Side-chain swaps in a minibinder for a GNAT acetyltransferase

The target is a GNAT family N-acetyltransferase from Gammaproteobacteria. The site considered here spans a helix, neighboring loops and a pair of strand positions, and the binder is a helical miniprotein of 65 residues.

Target sequence: MKPDLHGSRIVLRSIQTDDSDDLFEIYGDIQTMEFASDPAFTSKDMIVQMLESVVQLEKSGESLEWAVMEKVTNKVIGTCGLHSFSDKGNSCEVGCLLNSSYWRQGYMSEALSLLFYHASSLGVKELYADIDEGNFRSQALFNKLDFKAKNGQFQRLL

Starting binder: SRAEESELFRIKRESYVLIAKAERRGVDDELRAKLEKILSKAQNHPFREDPELQELIRKVEAHLA

Folding the sequences together gives this model.
Amino acid sequence: MKPDLHGSRIVLRSIQTDDSDDLFEIYGDIQTMEFASDPAFTSKDMIVQMLESVVQLEKSGESLEWAVMEKVTNKVIGTCGLHSFSDKGNSCEVGCLLNSSYWRQGYMSEALSLLFYHASSLGVKELYADIDEGNFRSQALFNKLDFKAKNGQFQRLL
Amino acid sequence: SRAEESELFRIKRESYVLIAKAERRGVDDELRAKLEKILSKAQNHPFREDPELQELIRKVEAHLA
Repeated sequence: MKPDLHGSRIVLRSIQTDDSDDLFEIYGDIQTMEFASDPAFTSKDMIVQMLESVVQLEKSGESLEWAVMEKVTNKVIGTCGLHSFSDKGNSCEVGCLLNSSYWRQGYMSEALSLLFYHASSLGVKELYADIDEGNFRSQALFNKLDFKAKNGQFQRLL
Repeated sequence: SRAEESELFRIKRESYVLIAKAERRGVDDELRAKLEKILSKAQNHPFREDPELQELIRKVEAHLA
């Protein structure tokens, strides 16, 4: 099982079935999902399907996904993960979502810093992120985290 | 079945991701191979007639044309 990653205000931990209400607040919100590739979820049944998918993709080695939990409330406010690992495991993609009520407060920056340190411990040397051209908030976040735009993707060496 | 529903969900999510990449960056050889693979999985799935999946299939086919 992948480890919990502890920050100042948040913990990255395995997603649990009890997270369903908090996750639906994220994945069911059109504003939060504006730049996601898939449409906002229309029911909590889709959260159940997502949780099953997360388990299967971790078992197959294709993805690692964490809930971003705020310590003071124990509320899940986001998700982040490592996906699309190369055959040698030395590169992968980064994905993240944050509840829109928690934007611009440094939460995802803290979460991703924990995640990238863990990715380095797994032997990852390169990270990629696909960020929509209109998604200025995420572009600013990833620029601050030392990603550089190259060939239509954001890239960072670890 | 539950396993079939879980696989359908994964096919849909992967299709959305690959379509978004194609729209953003165009289709190189690597992305083409992934689009072809997900198309095959979608077309052979027991729930292939799902309306959302059918729409995703059409979009994937458009990028492979």

The binder's first helix lies across the site. Its early turns meet the target's Phe41 and the helix bearing Gln49, Met50, Glu52 and Ser53. Its middle crosses the target loop from Ser37 to Pro39, and its far end reaches the target's acidic Glu93 and Asp130.

All structures and binding outcomes here come from computer prediction, and none has been measured. Each mutant is made from the incumbent, the best design so far, and compared with it.

The first mutant changes the binder's Val17, which only grazes the target's Ser37, to Asp. The swap is predicted to be beneficial, and the mutant becomes the incumbent. The contacts do not explain why: Asp17 sits near a like charge, the target's Glu93, and the binder's Lys21 loses its salt bridge to target Asp130.

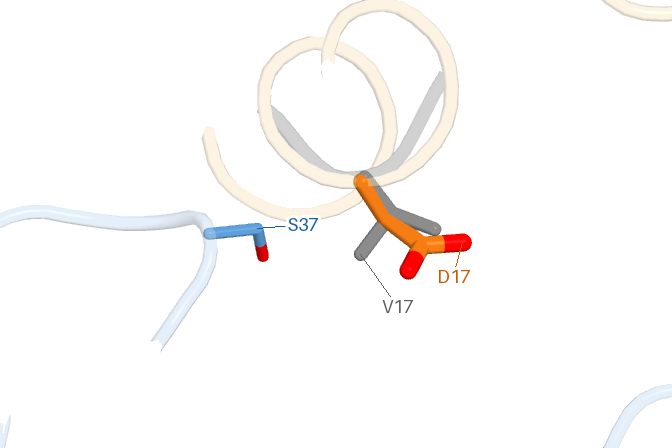
Val17 to Asp beside target Ser37, with the old side chain in gray, the new one in orange and the target in blue. In every panel, a dashed line is a polar contact in that particular model; only those that persist from model to model count as bonds in the text.

Next, Arg10 to Ile comes with Ala20 to Leu. In the incumbent, Arg10 rests against the target's Ser53 and Ala20 just brushes its Ser37. Predicted affinity is about the same, so neither swap is kept. Ile10 reaches target Ser53, Gln56 and Leu57, and Leu20 settles against Ser37. The binder's Arg13 and Arg24 also gain packing, but Arg24 loses its salt bridge to target Asp130, so gains and losses may cancel.

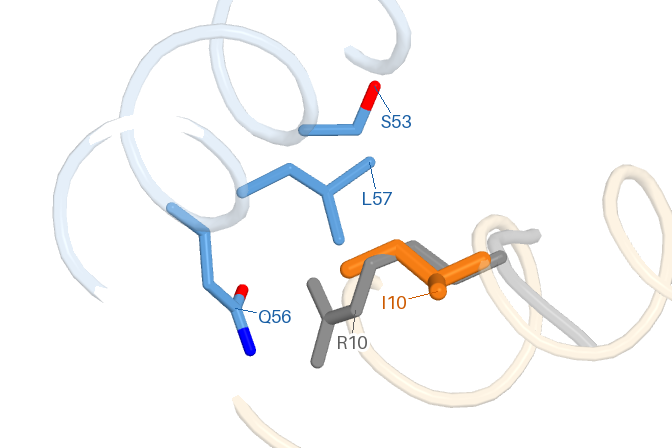
Arg10 to Ile, with target Ser53, Gln56 and Leu57.

Ser6 to Arg replaces a small binder residue that hydrogen bonds to the target's Glu52. This mutant is expected to be a far weaker binder, and it cannot be placed on the target with confidence. Although arginine could in principle pair with glutamate, it may be too long for this space.

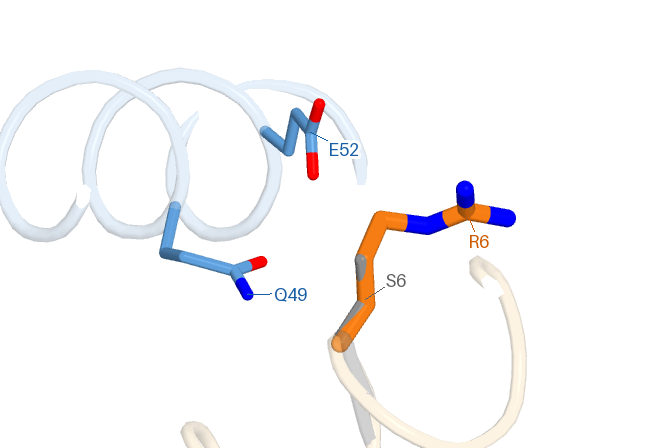
Ser6 to Arg, overlaid on the incumbent's pose near target Gln49 and Glu52.

Another mutant pairs Arg10 to Met with Val60 to Ile. Arg10 lies against the target's Ser53, while Val60, in the binder's third helix, has no consistent contact. The predicted effect is positive, and both swaps carry forward. Met10 spreads over target Ser53, Gln56 and Leu57, and Ile60 stays off the interface. A flexible nonpolar chain plausibly suits the surface beside Leu57, but Ile10 reached the same residues in a mutant with no net gain, and Ile60 could contribute through the binder's fold.

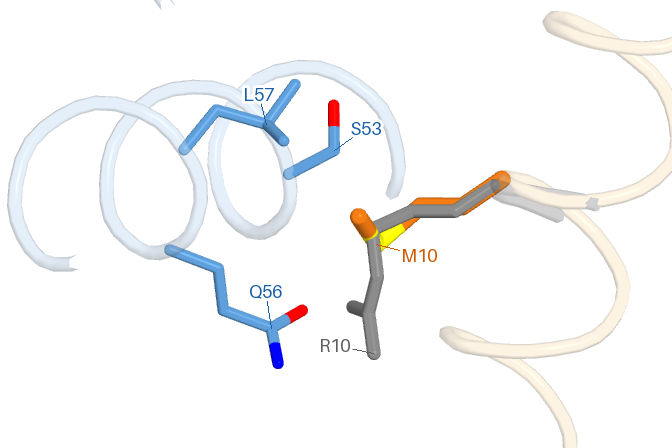
Arg10 to Met, with target Ser53, Gln56 and Leu57.

Near the binder's N terminus, Arg2 to His alters a residue that forms salt bridges with the target's Asp45 and Glu52. The swap is predicted to be neutral and is not kept. His2 hydrogen bonds to Glu52, and the binder's Arg25 slips off target Gly152. The original salt bridges may be worth little, as is common where water competes for charges.

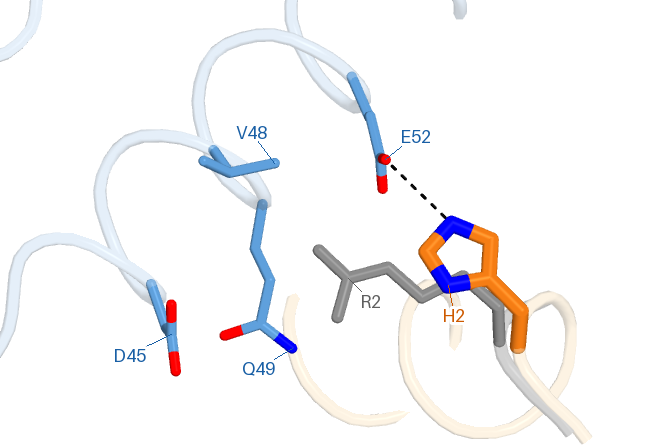
Arg2 to His, with target Asp45, Val48, Gln49 and Glu52.

At the helix's other end, Arg24 to Lys is combined with Arg25 to Lys. Both arginines pair with the target's Asp130. Arg24 also touches its Ile131, and Arg25 lies along its Gly152 and Gln153. Predicted affinity is lower. Lys24 turns to pair with target Asp132, while Lys25 only skims Asn151 and Gln153. Positive charge alone seems insufficient here, perhaps because lysine lacks arginine's broad, flat tip.

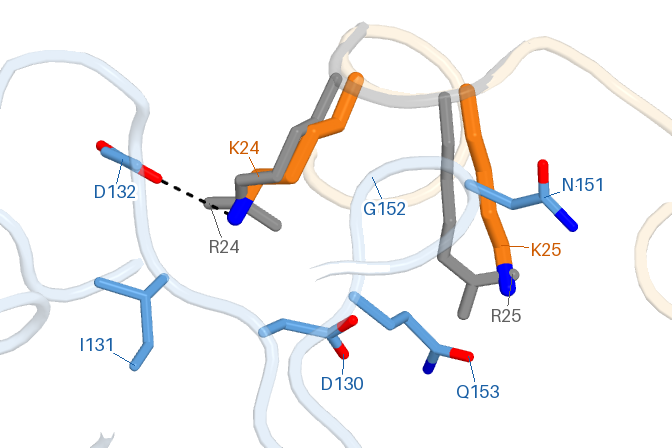
Arg24 to Lys and Arg25 to Lys, with target Asp130 through Asp132 and Asn151 through Gln153.

Arg24 to Leu changes just one of that pair, the one that bridges to the target's Asp130 and presses on it and Ile131. Predicted binding is essentially unchanged, and the incumbent stays. Leu24 keeps both packing contacts without the charge, which suggests that this salt bridge is dispensable.

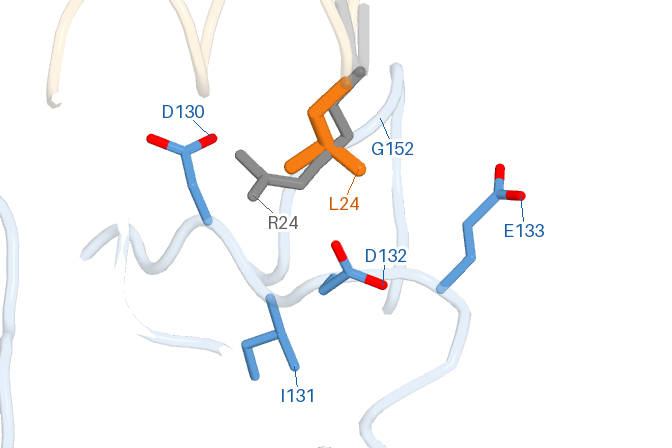
Arg24 to Leu, with target Asp130, Ile131, Asp132, Glu133 and Gly152.

Ser6 to Ile arrives together with Ser15 to Ala. Ser6 has its hydrogen bond to the target's Glu52, and Ser15 makes no lasting contact. The pair is predicted to improve binding and joins the incumbent. Ile6 nestles against target Gln49 and Glu52, the binder's Phe9 gains contact with target Ser53, and Ala15 remains outside the interface. Closer packing between the helices is a plausible reason, though alanine may also steady the binder's helix.

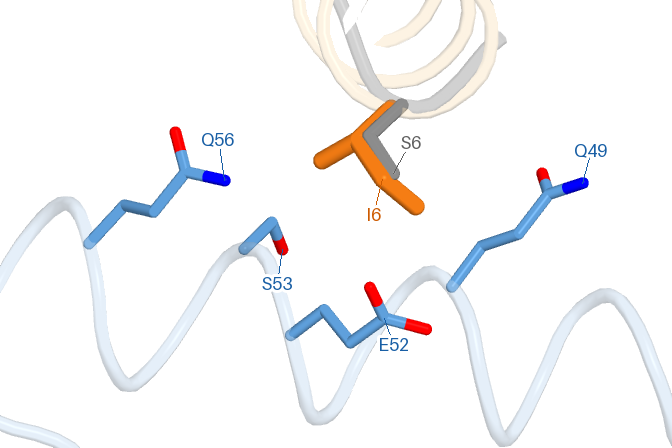
Ser6 to Ile, with target Gln49, Glu52, Ser53 and Gln56.

The next mutant carries Phe9 to Trp and Arg25 to Tyr. Phe9 sits among the target's Phe41, Met46, Gln49, Met50 and Ser53, while Arg25 pairs with its Asp130 and covers Gly152 and Gln153. The predicted effect is negative. Trp9 keeps most of that packing and hydrogen bonds to Ser53, and Tyr25 keeps the arginine's partners, with a hydrogen bond replacing the salt bridge. The binder's Arg24 shifts from target Asp130 to Asp132 and the Ile131 backbone. The larger ring at position 9 may fit less comfortably, but the contacts single out neither swap.

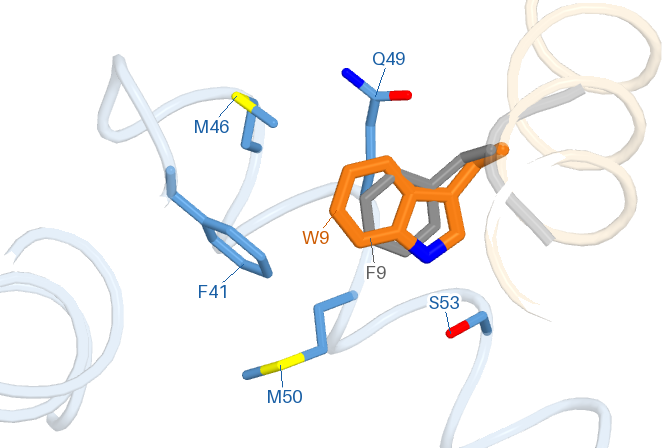
Phe9 to Trp, with target Phe41, Met46, Gln49, Met50 and Ser53.

Phe9 to Thr changes the same ring in its largely nonpolar pocket, this time alongside Arg24 to Trp, at a residue paired with the target's Asp130. The combination is predicted to be strongly deleterious, and no reliable bound arrangement emerges. Threonine is probably too small to fill the pocket, although a bulky Trp24 could also interfere.

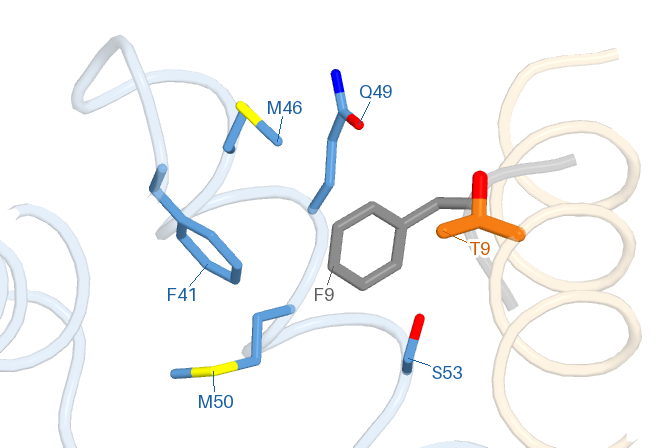
Phe9 to Thr, with target Phe41, Met46, Gln49, Met50 and Ser53.

In the middle of the binder's helix, Arg13 to His accompanies Tyr16 to Val. Arg13 forms a salt bridge with the target's Asp38, and Tyr16 lies over Asp38 and Pro39. Predicted affinity is much lower. His13 touches Asp38 and hydrogen bonds to it, Val16 meets target Ser37 instead, and the binder's Phe9 loses target Met46. Giving up both a charge pair and a ring against proline likely loosens the hold on this loop.

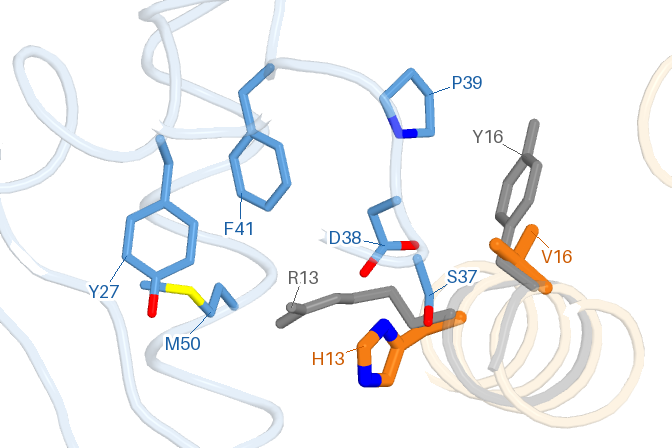
Arg13 to His and Tyr16 to Val, with target Tyr27, Ser37, Asp38, Pro39, Phe41 and Met50.

Ala15 to Ser restores a starting residue, and Phe47 to Met alters a binder loop. Neither position regularly touches the target. Together they are predicted to be neutral, and neither is adopted. The new residues also stay clear of the target, while the binder's Arg24 gains a hydrogen bond to the backbone of target Ile131. This hints that Ile6 mattered more than Ala15 in their shared gain, though Met47 clouds the comparison.

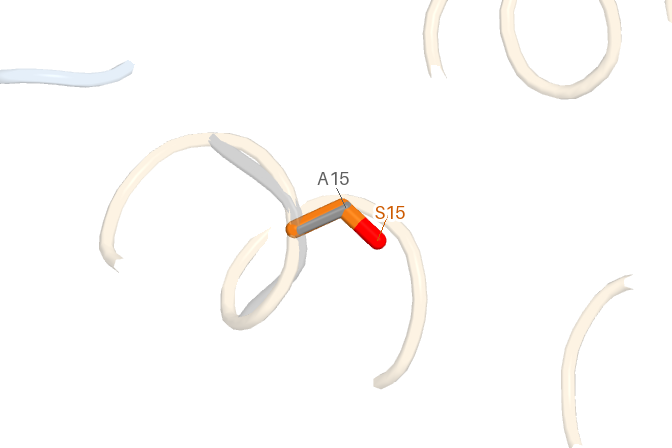
Ala15 to Ser, with no target residue near enough to draw.

Arg25 to Asn, on its own, replaces the side chain that bridges to the target's Asp130 and lies along its Gly152 and Gln153. The mutant is expected to be a weaker binder. Asn25 retains only Gly152, and the binder's Arg24 loses its own bridge to Asp130. Asparagine appears too short to span this patch.

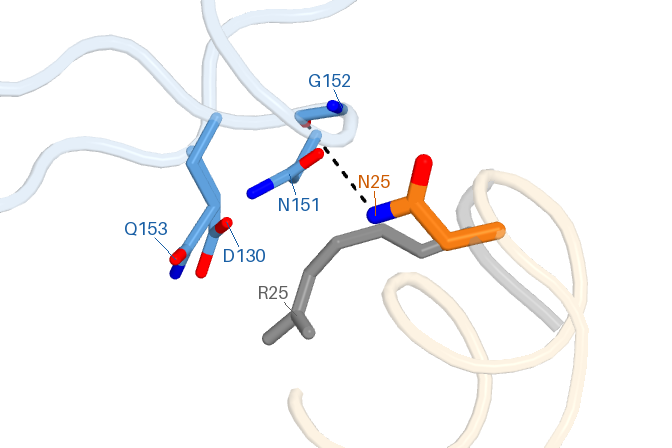
Arg25 to Asn, with target Asp130, Asn151, Gly152 and Gln153.

Arg13 to Glu reverses the charge of the binder residue paired with the target's Asp38. It is predicted to impair binding severely, leaving the binder's placement uncertain. The likely cause is that an attraction to Asp38 becomes a repulsion.

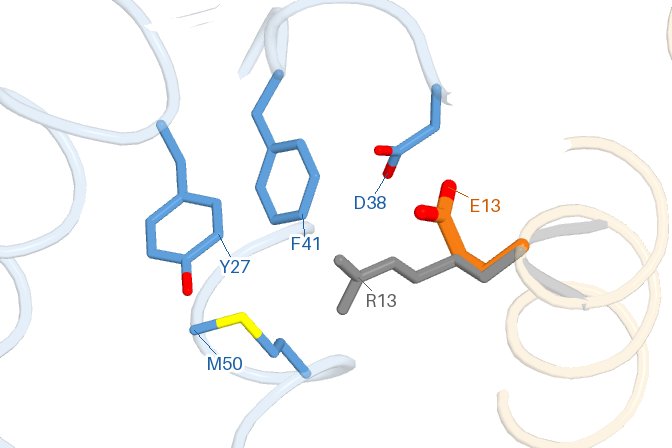
Arg13 to Glu, overlaid on the incumbent's pose near target Tyr27, Asp38, Phe41 and Met50.

Phe9 to His and Tyr16 to Leu change two binder rings, one lodged by the target's Phe41 and Met50, the other over its Asp38 and Pro39. The predicted effect is strongly negative, with no dependable complex to inspect. Histidine is smaller and more polar than phenylalanine, and leucine lacks tyrosine's flat face, so either could be responsible.

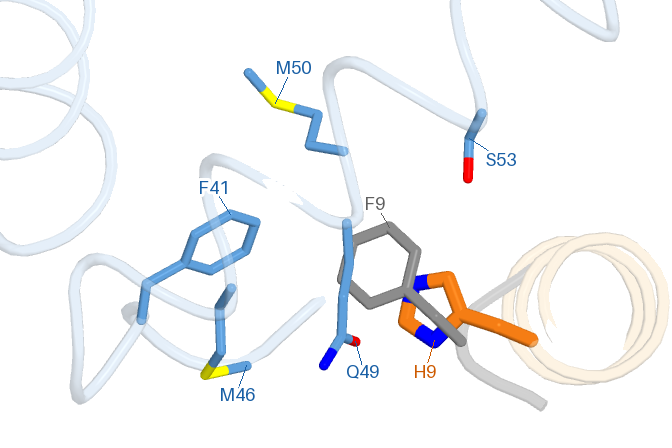
Phe9 to His, with target Phe41, Met46, Gln49, Met50 and Ser53.

Arg13 to Asn is tried with Lys21 to Asn. Arg13 pairs with the target's Asp38, while Lys21 pairs with its Glu93 and leans on Asp130. This mutant is expected to bind far more weakly, and its position on the target is unresolved. Short, neutral side chains presumably cannot replace those salt bridges, though the share of each swap is unknown.

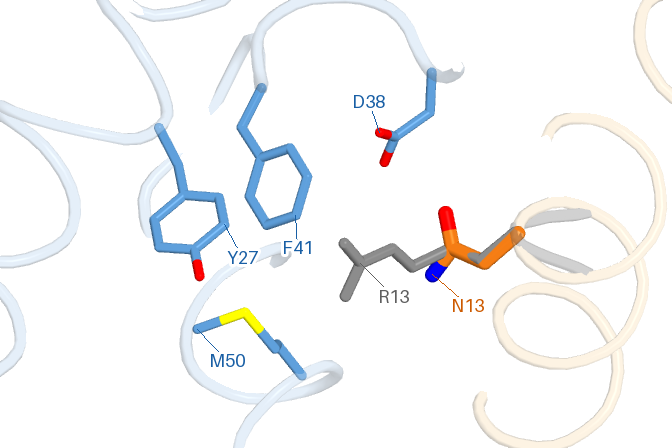
Arg13 to Asn, overlaid on the incumbent's pose near target Tyr27, Asp38, Phe41 and Met50.

Two earlier swaps now meet, Arg2 to His and Arg25 to Tyr. Arg2 bridges to the target's Asp45 and Glu52, and Arg25 to its Asp130. Predicted affinity holds about level, so the incumbent remains. His2 touches and hydrogen bonds to Glu52. Tyr25 does the same with Asp130 and covers target Gly152 and Gln153, while the binder's Arg24 loses its salt bridge. Tyrosine seems able to span the patch as arginine does, which points toward Trp9 as the liability in the earlier Tyr25 mutant.

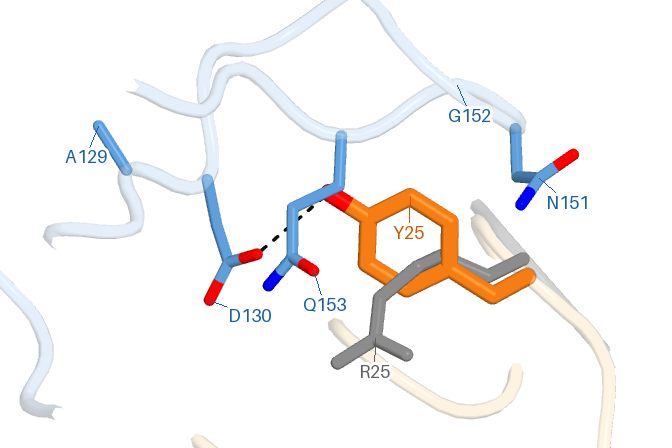
Arg25 to Tyr, with target Ala129, Asp130, Asn151, Gly152 and Gln153.

Phe9 to Leu alters only the ring that contacts the target's Phe41, Met46, Gln49, Met50 and Ser53. The swap is predicted to be deleterious. Leu9 holds just Gln49 and Met50, and the binder's Arg13 now touches Phe41. Being nonpolar is apparently not enough without the ring's size and shape.

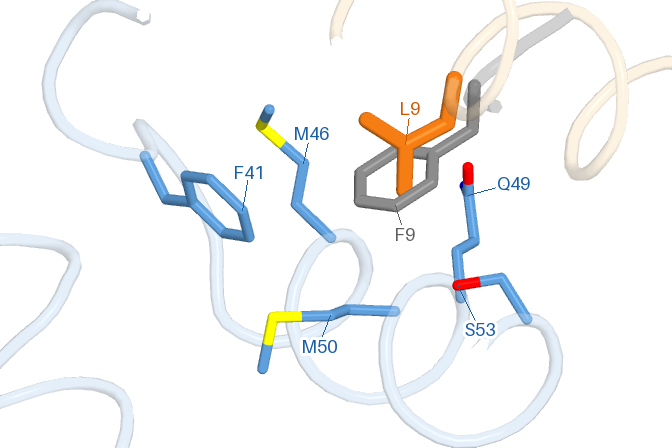
Phe9 to Leu, with target Phe41, Met46, Gln49, Met50 and Ser53.

Arg2 to Glu reverses the charge of the binder residue paired with the target's Asp45 and Glu52. The predicted effect is neutral, and the swap is not kept. Glu2 makes no persistent contact, so a side chain this near the terminus can probably turn toward water at little cost.

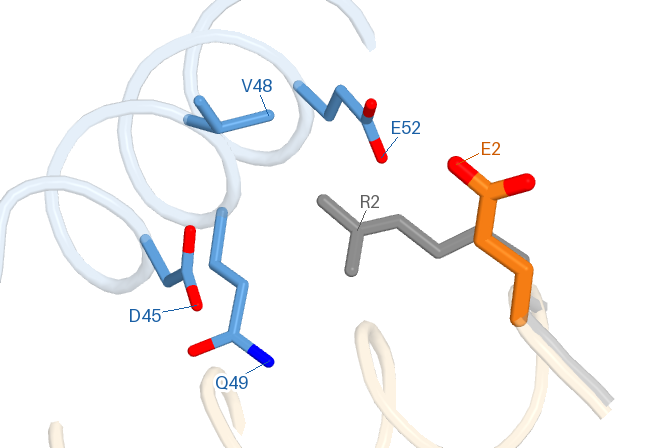
Arg2 to Glu, with target Asp45, Val48, Gln49 and Glu52.

The best design of the series carries Ser6 to Ile, Arg10 to Met, Ser15 to Ala, Val17 to Asp and Val60 to Ile. Its complex is modelled with confidence, and it is expected to be a far stronger binder than the start.

Final binder: SRAEEIELFMIKREAYDLIAKAERRGVDDELRAKLEKILSKAQNHPFREDPELQELIRKIEAHLA

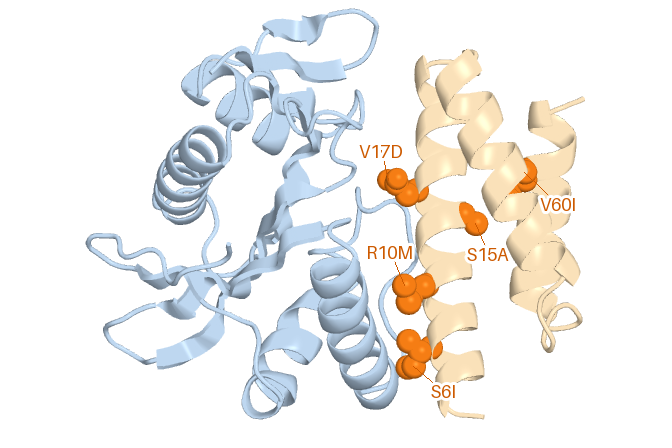
The whole final complex, with the target in pale blue, the binder in pale orange and side chains that differ from the start as orange spheres.

For this target, the predictions favor a helix anchored by Phe9 and Arg13. Phenylalanine suits the pocket around the target's Phe41, Met46 and Met50, and every mutant that replaces it fares worse, though only leucine is tested alone. Arg13 supplies a positive charge for target Asp38. Binder position 25 favors a long side chain with a flat, hydrogen-bonding end, Arg or Tyr, that reaches target Asp130 while covering Gly152 and Gln153. The binder's Tyr16 over target Pro39 and Lys21 beside target Glu93 look worth keeping, although both are changed only in pairs.

The favored designs also place nonpolar Ile6 and Met10 against the target's helix, each introduced with a companion swap, and they carry Asp17, whose predicted benefit remains unexplained. Binder position 2 tolerates His or Glu, and position 24 accepts Leu, so not every salt bridge needs preserving. The predictions argue against arginine at position 6, a smaller or larger residue at 9, an acidic or neutral one at 13, asparagine at 25, and lysines at both 24 and 25.